The target is the phosphocarrier protein HPr from Roseimaritima: MSTTPLCFTVIVRNPKGLHLRAINTLVEAAGQFEATILLQKDSEQADCASVFSLMTLGAEQGTELTVTVDGVDAALAAAAIQQLFEDGFYELEEA

The starting binder is a nanobody, numbered sequentially rather than by an antibody scheme: QVQLQESGGGLVQAGGSLRLSCAASGNTYLARARGWYRQAPGKEREFVAAITELGSAFYADSVKGRFTISRDNAKNTVYLQMNSLKPEDTAVYYCASILGGYWGQGTQVTVSS

The predicted pose of the binder on its target:
């Protein structure tokens, strides 16, 4: 049973951007879902299943990314991913 | 530890409306993103809707256009407004954290034809 992919926009809020620790957090969360989760920055696309793919984006603080989520649990996955970006990968309240 | 408490369930005729509430207490940071699931007799628990701390909402296809999830952060409470209810919406509705694995005890919603 296929579903229509969800598409929404997130902003990188944490000061260090999408660096290795943030990427590992994202990959671990994405791995809990069956859905395929893709991030797009301009013309560059990365799969949230791959640390190396995500590293190629070079997304720094303030970067706007388009998220595409496709799968049977896409709505649940999308909510989880949106919350992680809102939390800045738990790096916003470390002062 | 966070505690989630559902309320607002009950019996309603088809076409009617109900509003469910999910109040969080304790370490509410652990349940900032919350959602609703439901389980009808003899069926698996299914996702209904979720909302992030900042208010982004996501819905299962079966409830889009009929249900609205919202939140009042001052009260640490998430709401599910259920309109145009159908007998097929009859289930126990559970509030849960999206990222923490915390669950409420459930509230029964029964929609009669």
């Amino acid at each position: 049973m296929s579903t229509t992919p969800l598409c929404f926009t997130v902003i990188v809020r944490n000061p260090k951007g999408l660096h290795l620790r943030a990427i590992n957090t994202l990959v671990e969360a994405a791995g809990q879902f069956e859905a395929t989760i893709l991030l797009q920055k301009d013309s560059e696309q990365a799969d949230c299943a791959s640390v190396f793919s995500l590293m190629t984006l070079g997304a720094e603080q303030g970067t706007e990314l388009t998220v595409t989520v496709d799968g049977v649990d896409a709505a649940l996955a999308a909510a989880a991913i949106q919350q992680l970006f809102e939390d800045g990968f738990y790096e916003l309240e470390e002062a | 530890q966070v505690q989630l408490q559902e309320s607002g369930g009950g019996l309603v005729q088809a076409g009617g409306s109900l509003r469910l509430s999910c109040a969080a207490s304790g370490n509410t940071y652990l349940a900032r993103a919350r959602g609703w699931y439901r389980q009808a007799p003899g069926k698996e628990r299914e996702f209904v809707a979720a909302i992030t701390e900042l208010g982004s909402a996501f819905y299962a296809d079966s409830v889009k256009g009929r249900f609205t999830i919202s939140r009042d952060n001052a009260k640490n409470t998430v709401y599910l407004q259920m309109n145009s209810l159908k007998p097929e919406d009859t289930a126990v509705y559970y509030c849960a954290s999206i990222l923490g694995g915390y669950w409420g005890q459930g509230t029964q919603v029964t929609v009669s034809s």

The site is a mostly helical stretch of the target, running from hydrophobic A75, L76, A78, A79 and A80 to polar Q82 and Q83 and acidic E86 and D87, with F8 on a strand alongside. Every structure and change in binding here is computed, not measured. Each mutant alters the parent sequence, meaning the best binder so far.

## T52S/F58Y

Suppose T52S/F58Y is introduced into the binder. What happens to binding?

Prediction: It probably weakens sharply.

In the parent's CDR2 loop, T52 sits against target Q82, Q83 and E86 and hydrogen-bonds to E86, while F58 covers target F8, A75, A78, A79 and Q82. The mutant loses a methyl group and gains a hydroxyl, but yields no reliable complex to show which matters.

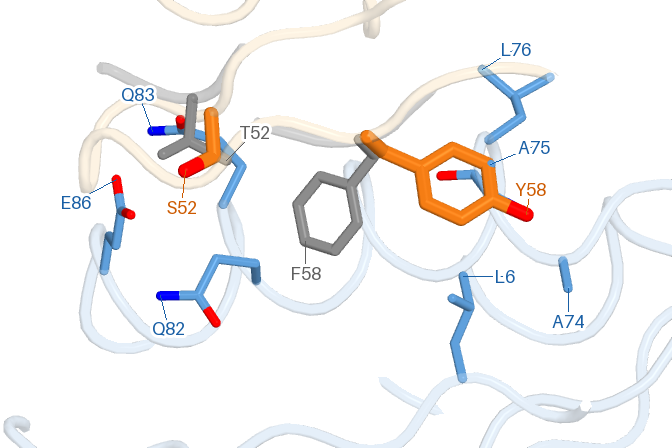
T52S/F58Y laid onto the parent's pose, with old side chains gray, new ones orange and target residues, including A75, Q82 and E86, blue. Only one of the repeated predictions is pictured each time, with dashes for its possible hydrogen bonds; the text counts only contacts that most of the models share.

## R32V/A33Y/L99H

Would dropping R32V/A33Y/L99H mean missing a better binder?

Prediction: No, drop it; modelled binding declines steeply.

Valine cannot keep the salt bridge from CDR1's R32 to target D87. Tyrosine adds bulk beside target Q83, and histidine brings polarity where CDR3's L99 meets target A80, Q83 and L84. Any could hurt, and the mutant's placement is uncertain.

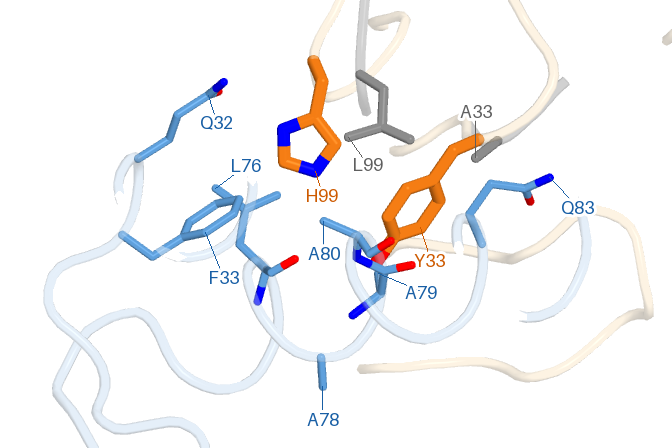
A33Y and L99H overlaid on the parent's pose, near target A79, A80 and Q83.

## T52I/I98Y

Should T52I/I98Y go into affinity maturation?

Prediction: No; it is expected to undermine binding badly.

In CDR3, I98 rests on target L76, A79 and A80. Both mutations enlarge side chains already touching the helix, so crowding is plausible, though no dependable pose confirms it.

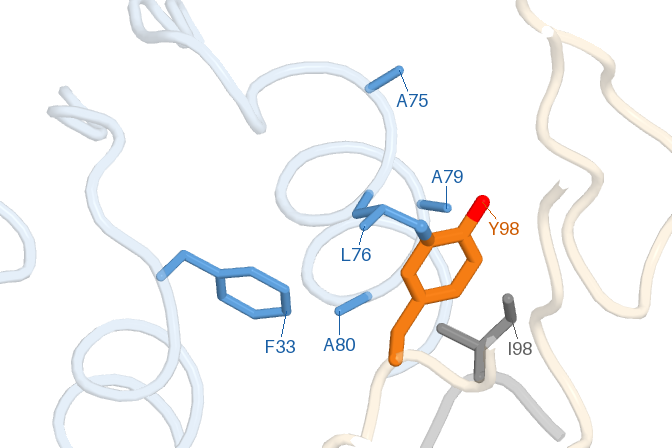
I98Y beside target L76, A79 and A80.

## L54M/Y59H/I98F

Is L54M/Y59H/I98F affinity-enhancing, affinity-reducing or affinity-neutral?

Prediction: Affinity-reducing.

M54 keeps leucine's packing and backbone hydrogen bond with target E86, position 59 still only grazes target A75, and F98 meets the same residues as isoleucine. The contacts do not explain the decline.

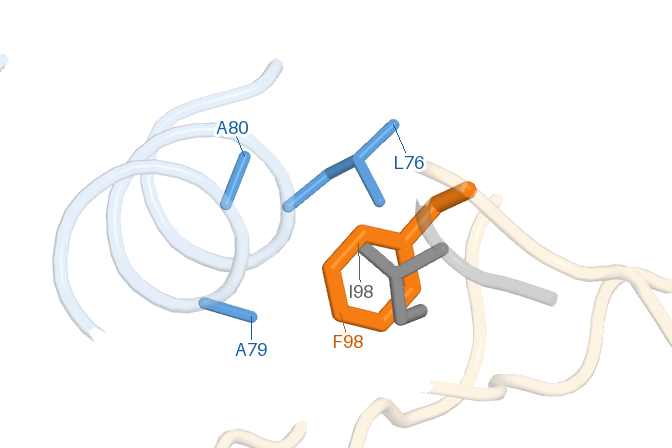
I98F with target L76, A79 and A80.

## F58Y/I98V

What happens to binding if the binder carries F58Y/I98V?

Prediction: Probably little change at all.

Y58 gives up target F8 but hydrogen-bonds to target Q82, and the shorter V98 no longer reaches target L76. The gain and losses may cancel, or each may be minor. The parent sequence stays.

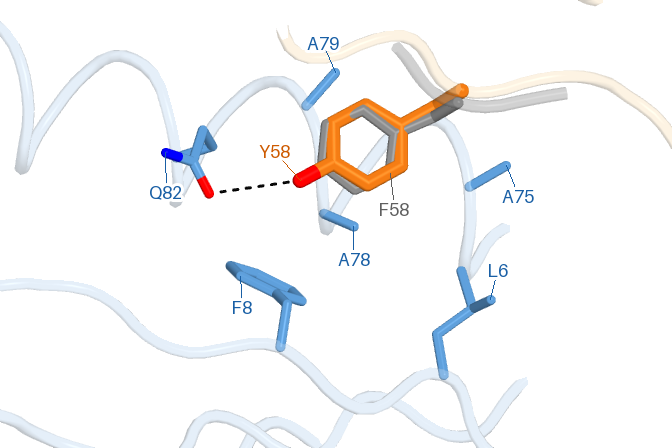
F58Y among target F8, A79 and Q82.

## T52N/L54Y/F58Y

Would leaving T52N/L54Y/F58Y off the panel cost us a better binder?

Prediction: No; computed binding falls a long way.

No trustworthy complex emerges. Since Y58 is tolerated alongside I98V, suspicion falls on replacing T52 and L54, which both hold target E86 in the parent.

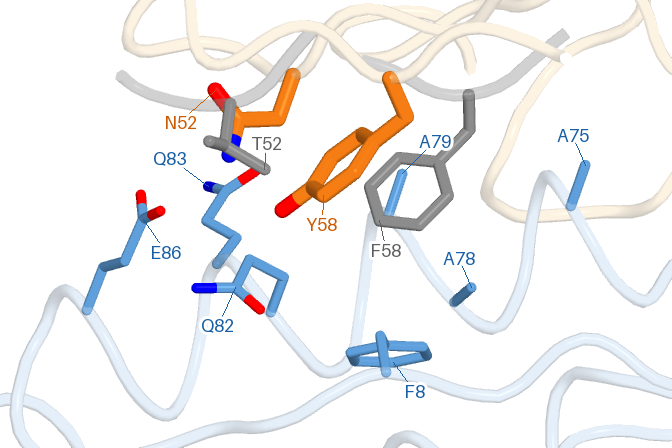
T52N and F58Y near target F8, Q82 and E86.

## S56D/F58L/Y59F

Does S56D/F58L/Y59F belong in a maturation round?

Prediction: No; it seems to damage binding severely.

The pose is unresolved. Leucine may cover the target's alanine-rich patch less well than F58's ring, and D56 adds a negative charge where serine touches target Q82, a helical turn from acidic E86.

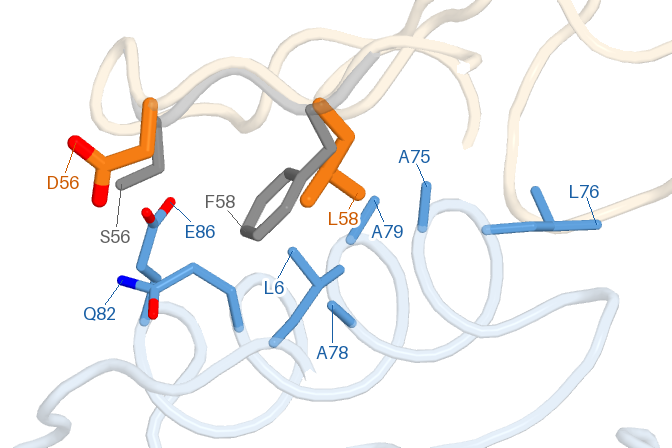
S56D and F58L overlaid on the parent's pose, near target A79, Q82 and E86.

## T52V/E53N/S56T

How would you categorise T52V/E53N/S56T?

Prediction: Affinity-neutral.

V52, shaped like threonine, loses the hydrogen bond to target E86 but keeps the packing and adds target A79. N53 retains the backbone bond to target Q83 while removing a like charge near D87, which may compensate. T56 eases away from target Q82, and binder Y29 picks up target Y90.

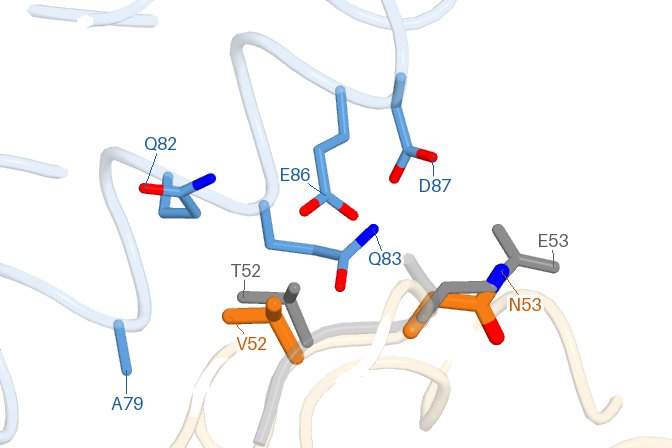
T52V and E53N beside target Q83, E86 and D87.

## L54G/F58Y/L99I

Suppose we introduce L54G/F58Y/L99I. How does binding respond?

Prediction: It probably weakens.

G54 keeps the backbone bond to target E86 but loses leucine's packing. I99 holds target Q83 while releasing A80 and L84, and Y58 again trades target F8 for a bond to Q82. Thinner packing overall is a plausible cause.

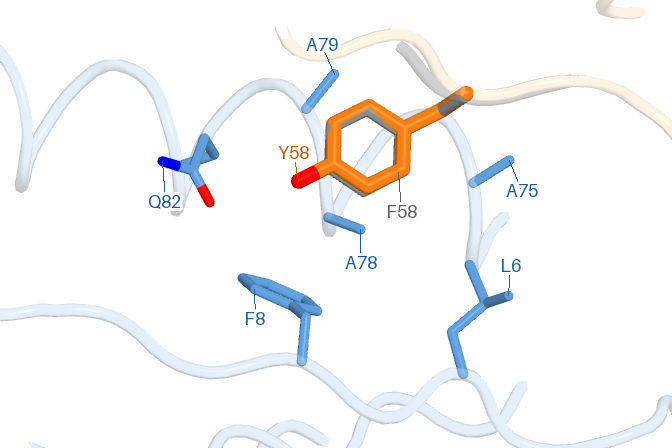
F58Y with target F8, A78 and Q82.

## A33L/G55S/F58Y

Would skipping A33L/G55S/F58Y mean missing a better binder?

Prediction: Yes, keep it; modelled binding is far better.

In CDR1, A33 touches only target Q83, whereas L33 also reaches A79, perhaps filling a gap against the helix. S55 makes no lasting target contact, and Y58 makes its familiar trade. Binder E53 gains a backbone bond to target E86, binder L99 meets target F33, and both I98 and L99 lose target A80.

Leucine is an appealing explanation, but no mutant isolates it. All three mutations enter the parent sequence.

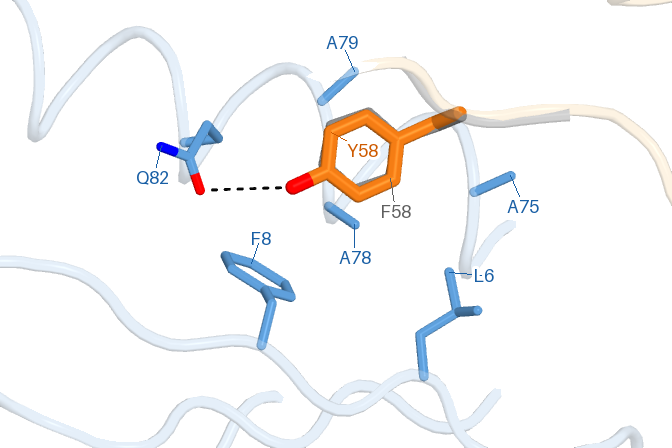
F58Y against target A75, A79 and Q82.

## E53Y/Y58S/Y59W

Should E53Y/Y58S/Y59W advance to maturation?

Prediction: No; expect much weaker binding.

S58 hydrogen-bonds to target A75's backbone but abandons A78, A79 and Q82. Y53 loses the backbone bond to target E86, and W59 remains peripheral. Losing the ring at 58 probably outweighs packing gained by binder Y29 and L99.

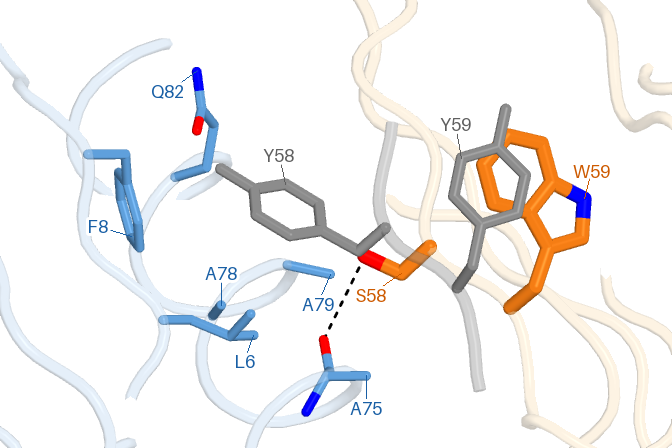
Y58S and Y59W near target A75, A78 and A79.

## T52R/S56L/Y58R

Which affinity category fits T52R/S56L/Y58R?

Prediction: Strongly affinity-reducing.

Arginine might seem a natural partner for target E86, but it is far longer than T52, and at 58 it puts charge over mostly nonpolar surface. L56 adds bulk by target Q82. Without a credible pose, these remain inferences.

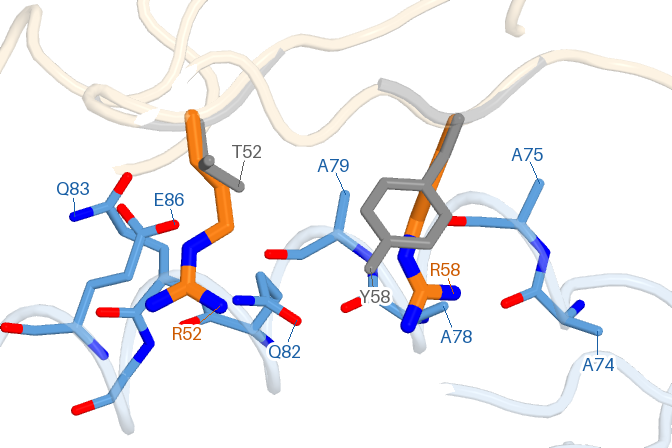
T52R and Y58R overlaid on the parent's pose, near target A79, Q82 and E86.

## T52L/Y58I

What would T52L/Y58I do to binding?

Prediction: It would likely weaken greatly.

The mutant finds no convincing placement. Both new side chains are hydrophobic, yet they forfeit hydrogen bonds to target E86 and Q82 and replace a compact branch and a flat ring. Shape may matter more than greasiness.

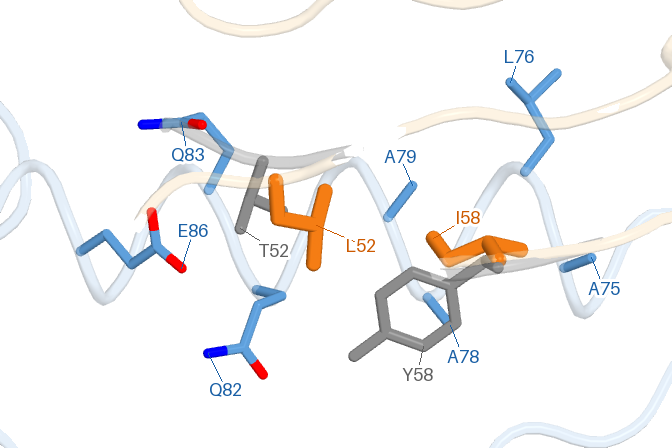
T52L/Y58I overlaid on the parent's pose, near target A78, Q82 and E86.

## E53F/L54G/G100S

If E53F/L54G/G100S is dropped, is a better binder lost?

Prediction: No, it should bind about the same.

F53 removes the like charge near target D87 but loses the backbone bond to E86. G54 keeps its own bond to that residue without the packing, and S100 stays off the interface. Binder Y29 gains target Y90, and L99 shifts from target F33 to A80. These changes may balance out.

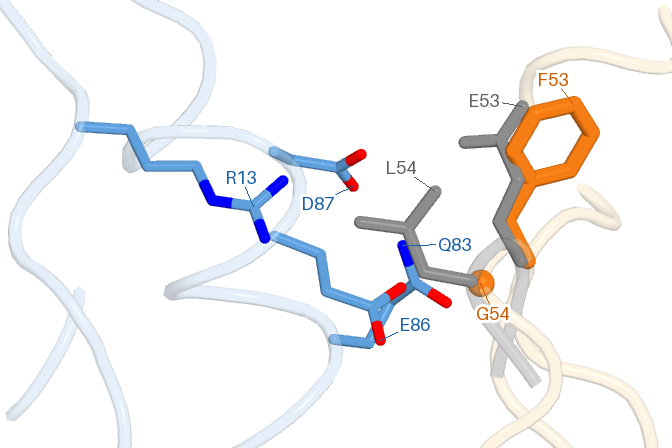
E53F and L54G beside target R13, E86 and D87.

## R32H/T52Y/L99W

Is R32H/T52Y/L99W worth taking into maturation?

Prediction: No; binding appears to suffer heavily.

Histidine is unlikely to preserve R32's salt bridge to target D87, and large rings replace both T52, against the helix, and L99, against target F33. No reliable structure separates these effects.

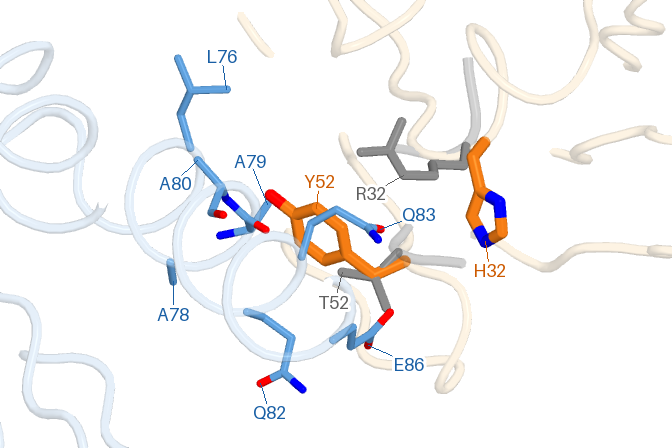
R32H and T52Y overlaid on the parent's pose, near target Q82, Q83 and E86.

## L54I/Y59N

Does L54I/Y59N enhance affinity, reduce it or leave it alone?

Prediction: It reduces affinity.

Like leucine, I54 lies against target E86 and bonds to it through the backbone. Like tyrosine, N59 just brushes target A75. The contacts offer no explanation.

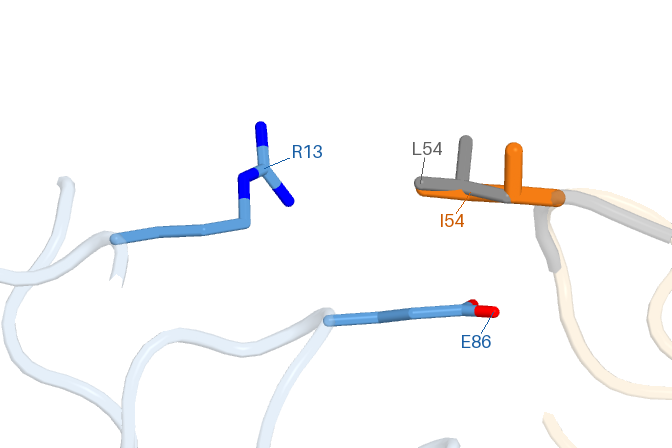
L54I with target R13 and E86.

## L33T/E53H/Y58L

Suppose the binder takes on L33T/E53H/Y58L. What follows?

Prediction: Binding probably becomes far weaker.

The parent's L33 and Y58 both contact target A79, so shrinking them may leave that spot poorly covered. The complex is too uncertain to tell, or to show whether H53 keeps its backbone bonds.

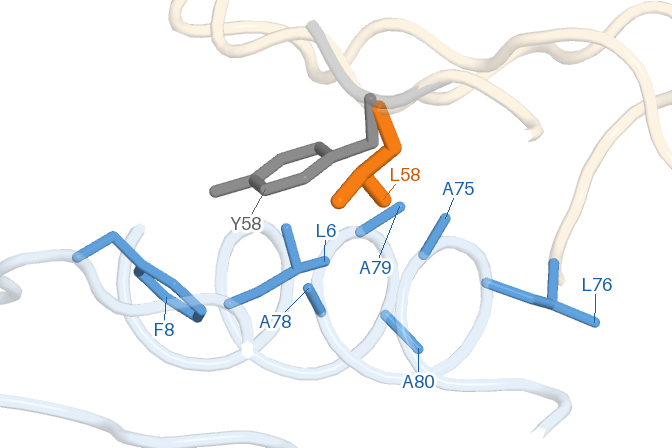
Y58L overlaid on the parent's pose, near target F8, A75 and A79.

## S56G/Y58F

Would cutting S56G/Y58F from the panel mean overlooking a better binder?

Prediction: Yes, keep it; computed binding improves.

F58 gives up the hydrogen bond to target Q82 and regains target F8. Where serine rests on target Q82, G56 only skims Q82 and E86, and binder L99 loses target F33. Phenylalanine may suit the nonpolar patch better, or glycine may let the loop settle. Both mutations join the parent sequence.

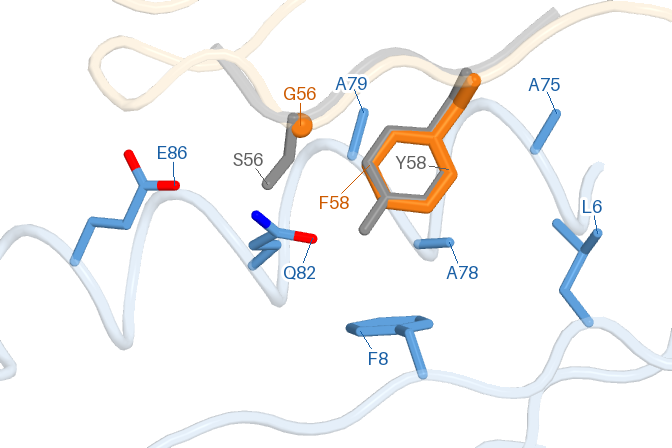
S56G/Y58F with target F8, Q82 and E86.

## R32Q/G56V/F58W

Should R32Q/G56V/F58W go into affinity maturation?

Prediction: No; it is expected to weaken binding greatly.

Q32 loses the salt bridge to target D87 and the packing on Q83. W58 reaches target L6 but leaves A75 and Q82, and binder E53 loses its backbone bond to target E86. New contacts from V56 to target Q82 and binder Y37 to target L76 apparently cannot compensate.

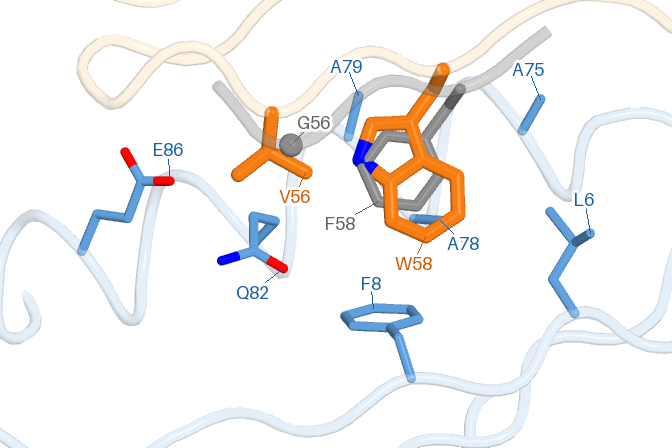
G56V and F58W near target L6, F8 and Q82.

## What this target wants

The best design carries A33L/G55S/S56G and is predicted to bind far better than the start: QVQLQESGGGLVQAGGSLRLSCAASGNTYLARLRGWYRQAPGKEREFVAAITELSGAFYADSVKGRFTISRDNAKNTVYLQMNSLKPEDTAVYYCASILGGYWGQGTQVTVSS

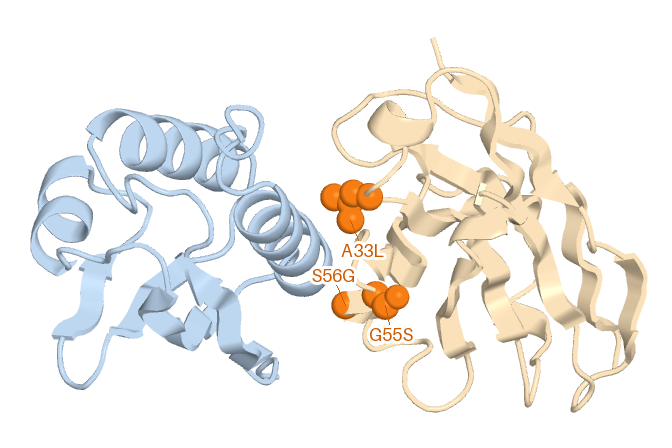
The final complex, with the target pale blue, the binder pale orange and side chains that differ from the start as orange spheres.

The predictions favor a close fit along the target helix, though mutations always come in groups, so individual preferences are inferred. At the hydrophobic end, they favor phenylalanine at binder position 58, with tyrosine tolerated, supported by binder F47 and I98 on target L76. Leucine at 33, spanning target A79 and Q83, accompanies the largest gain, and the best CDR2 loop has small residues at 55 and 56.

At the acidic end, they favor binder R32 paired with target D87, and a small branched residue at 52: threonine, which hydrogen-bonds to target E86, or possibly valine. Binder positions 53 and 54 bond through the backbone and tolerate some side-chain variety.

The changes to avoid are those seen only in mutants with much weaker predicted binding: replacing R32, departing from threonine's shape at 52, and putting tryptophan or a nonaromatic residue at 58.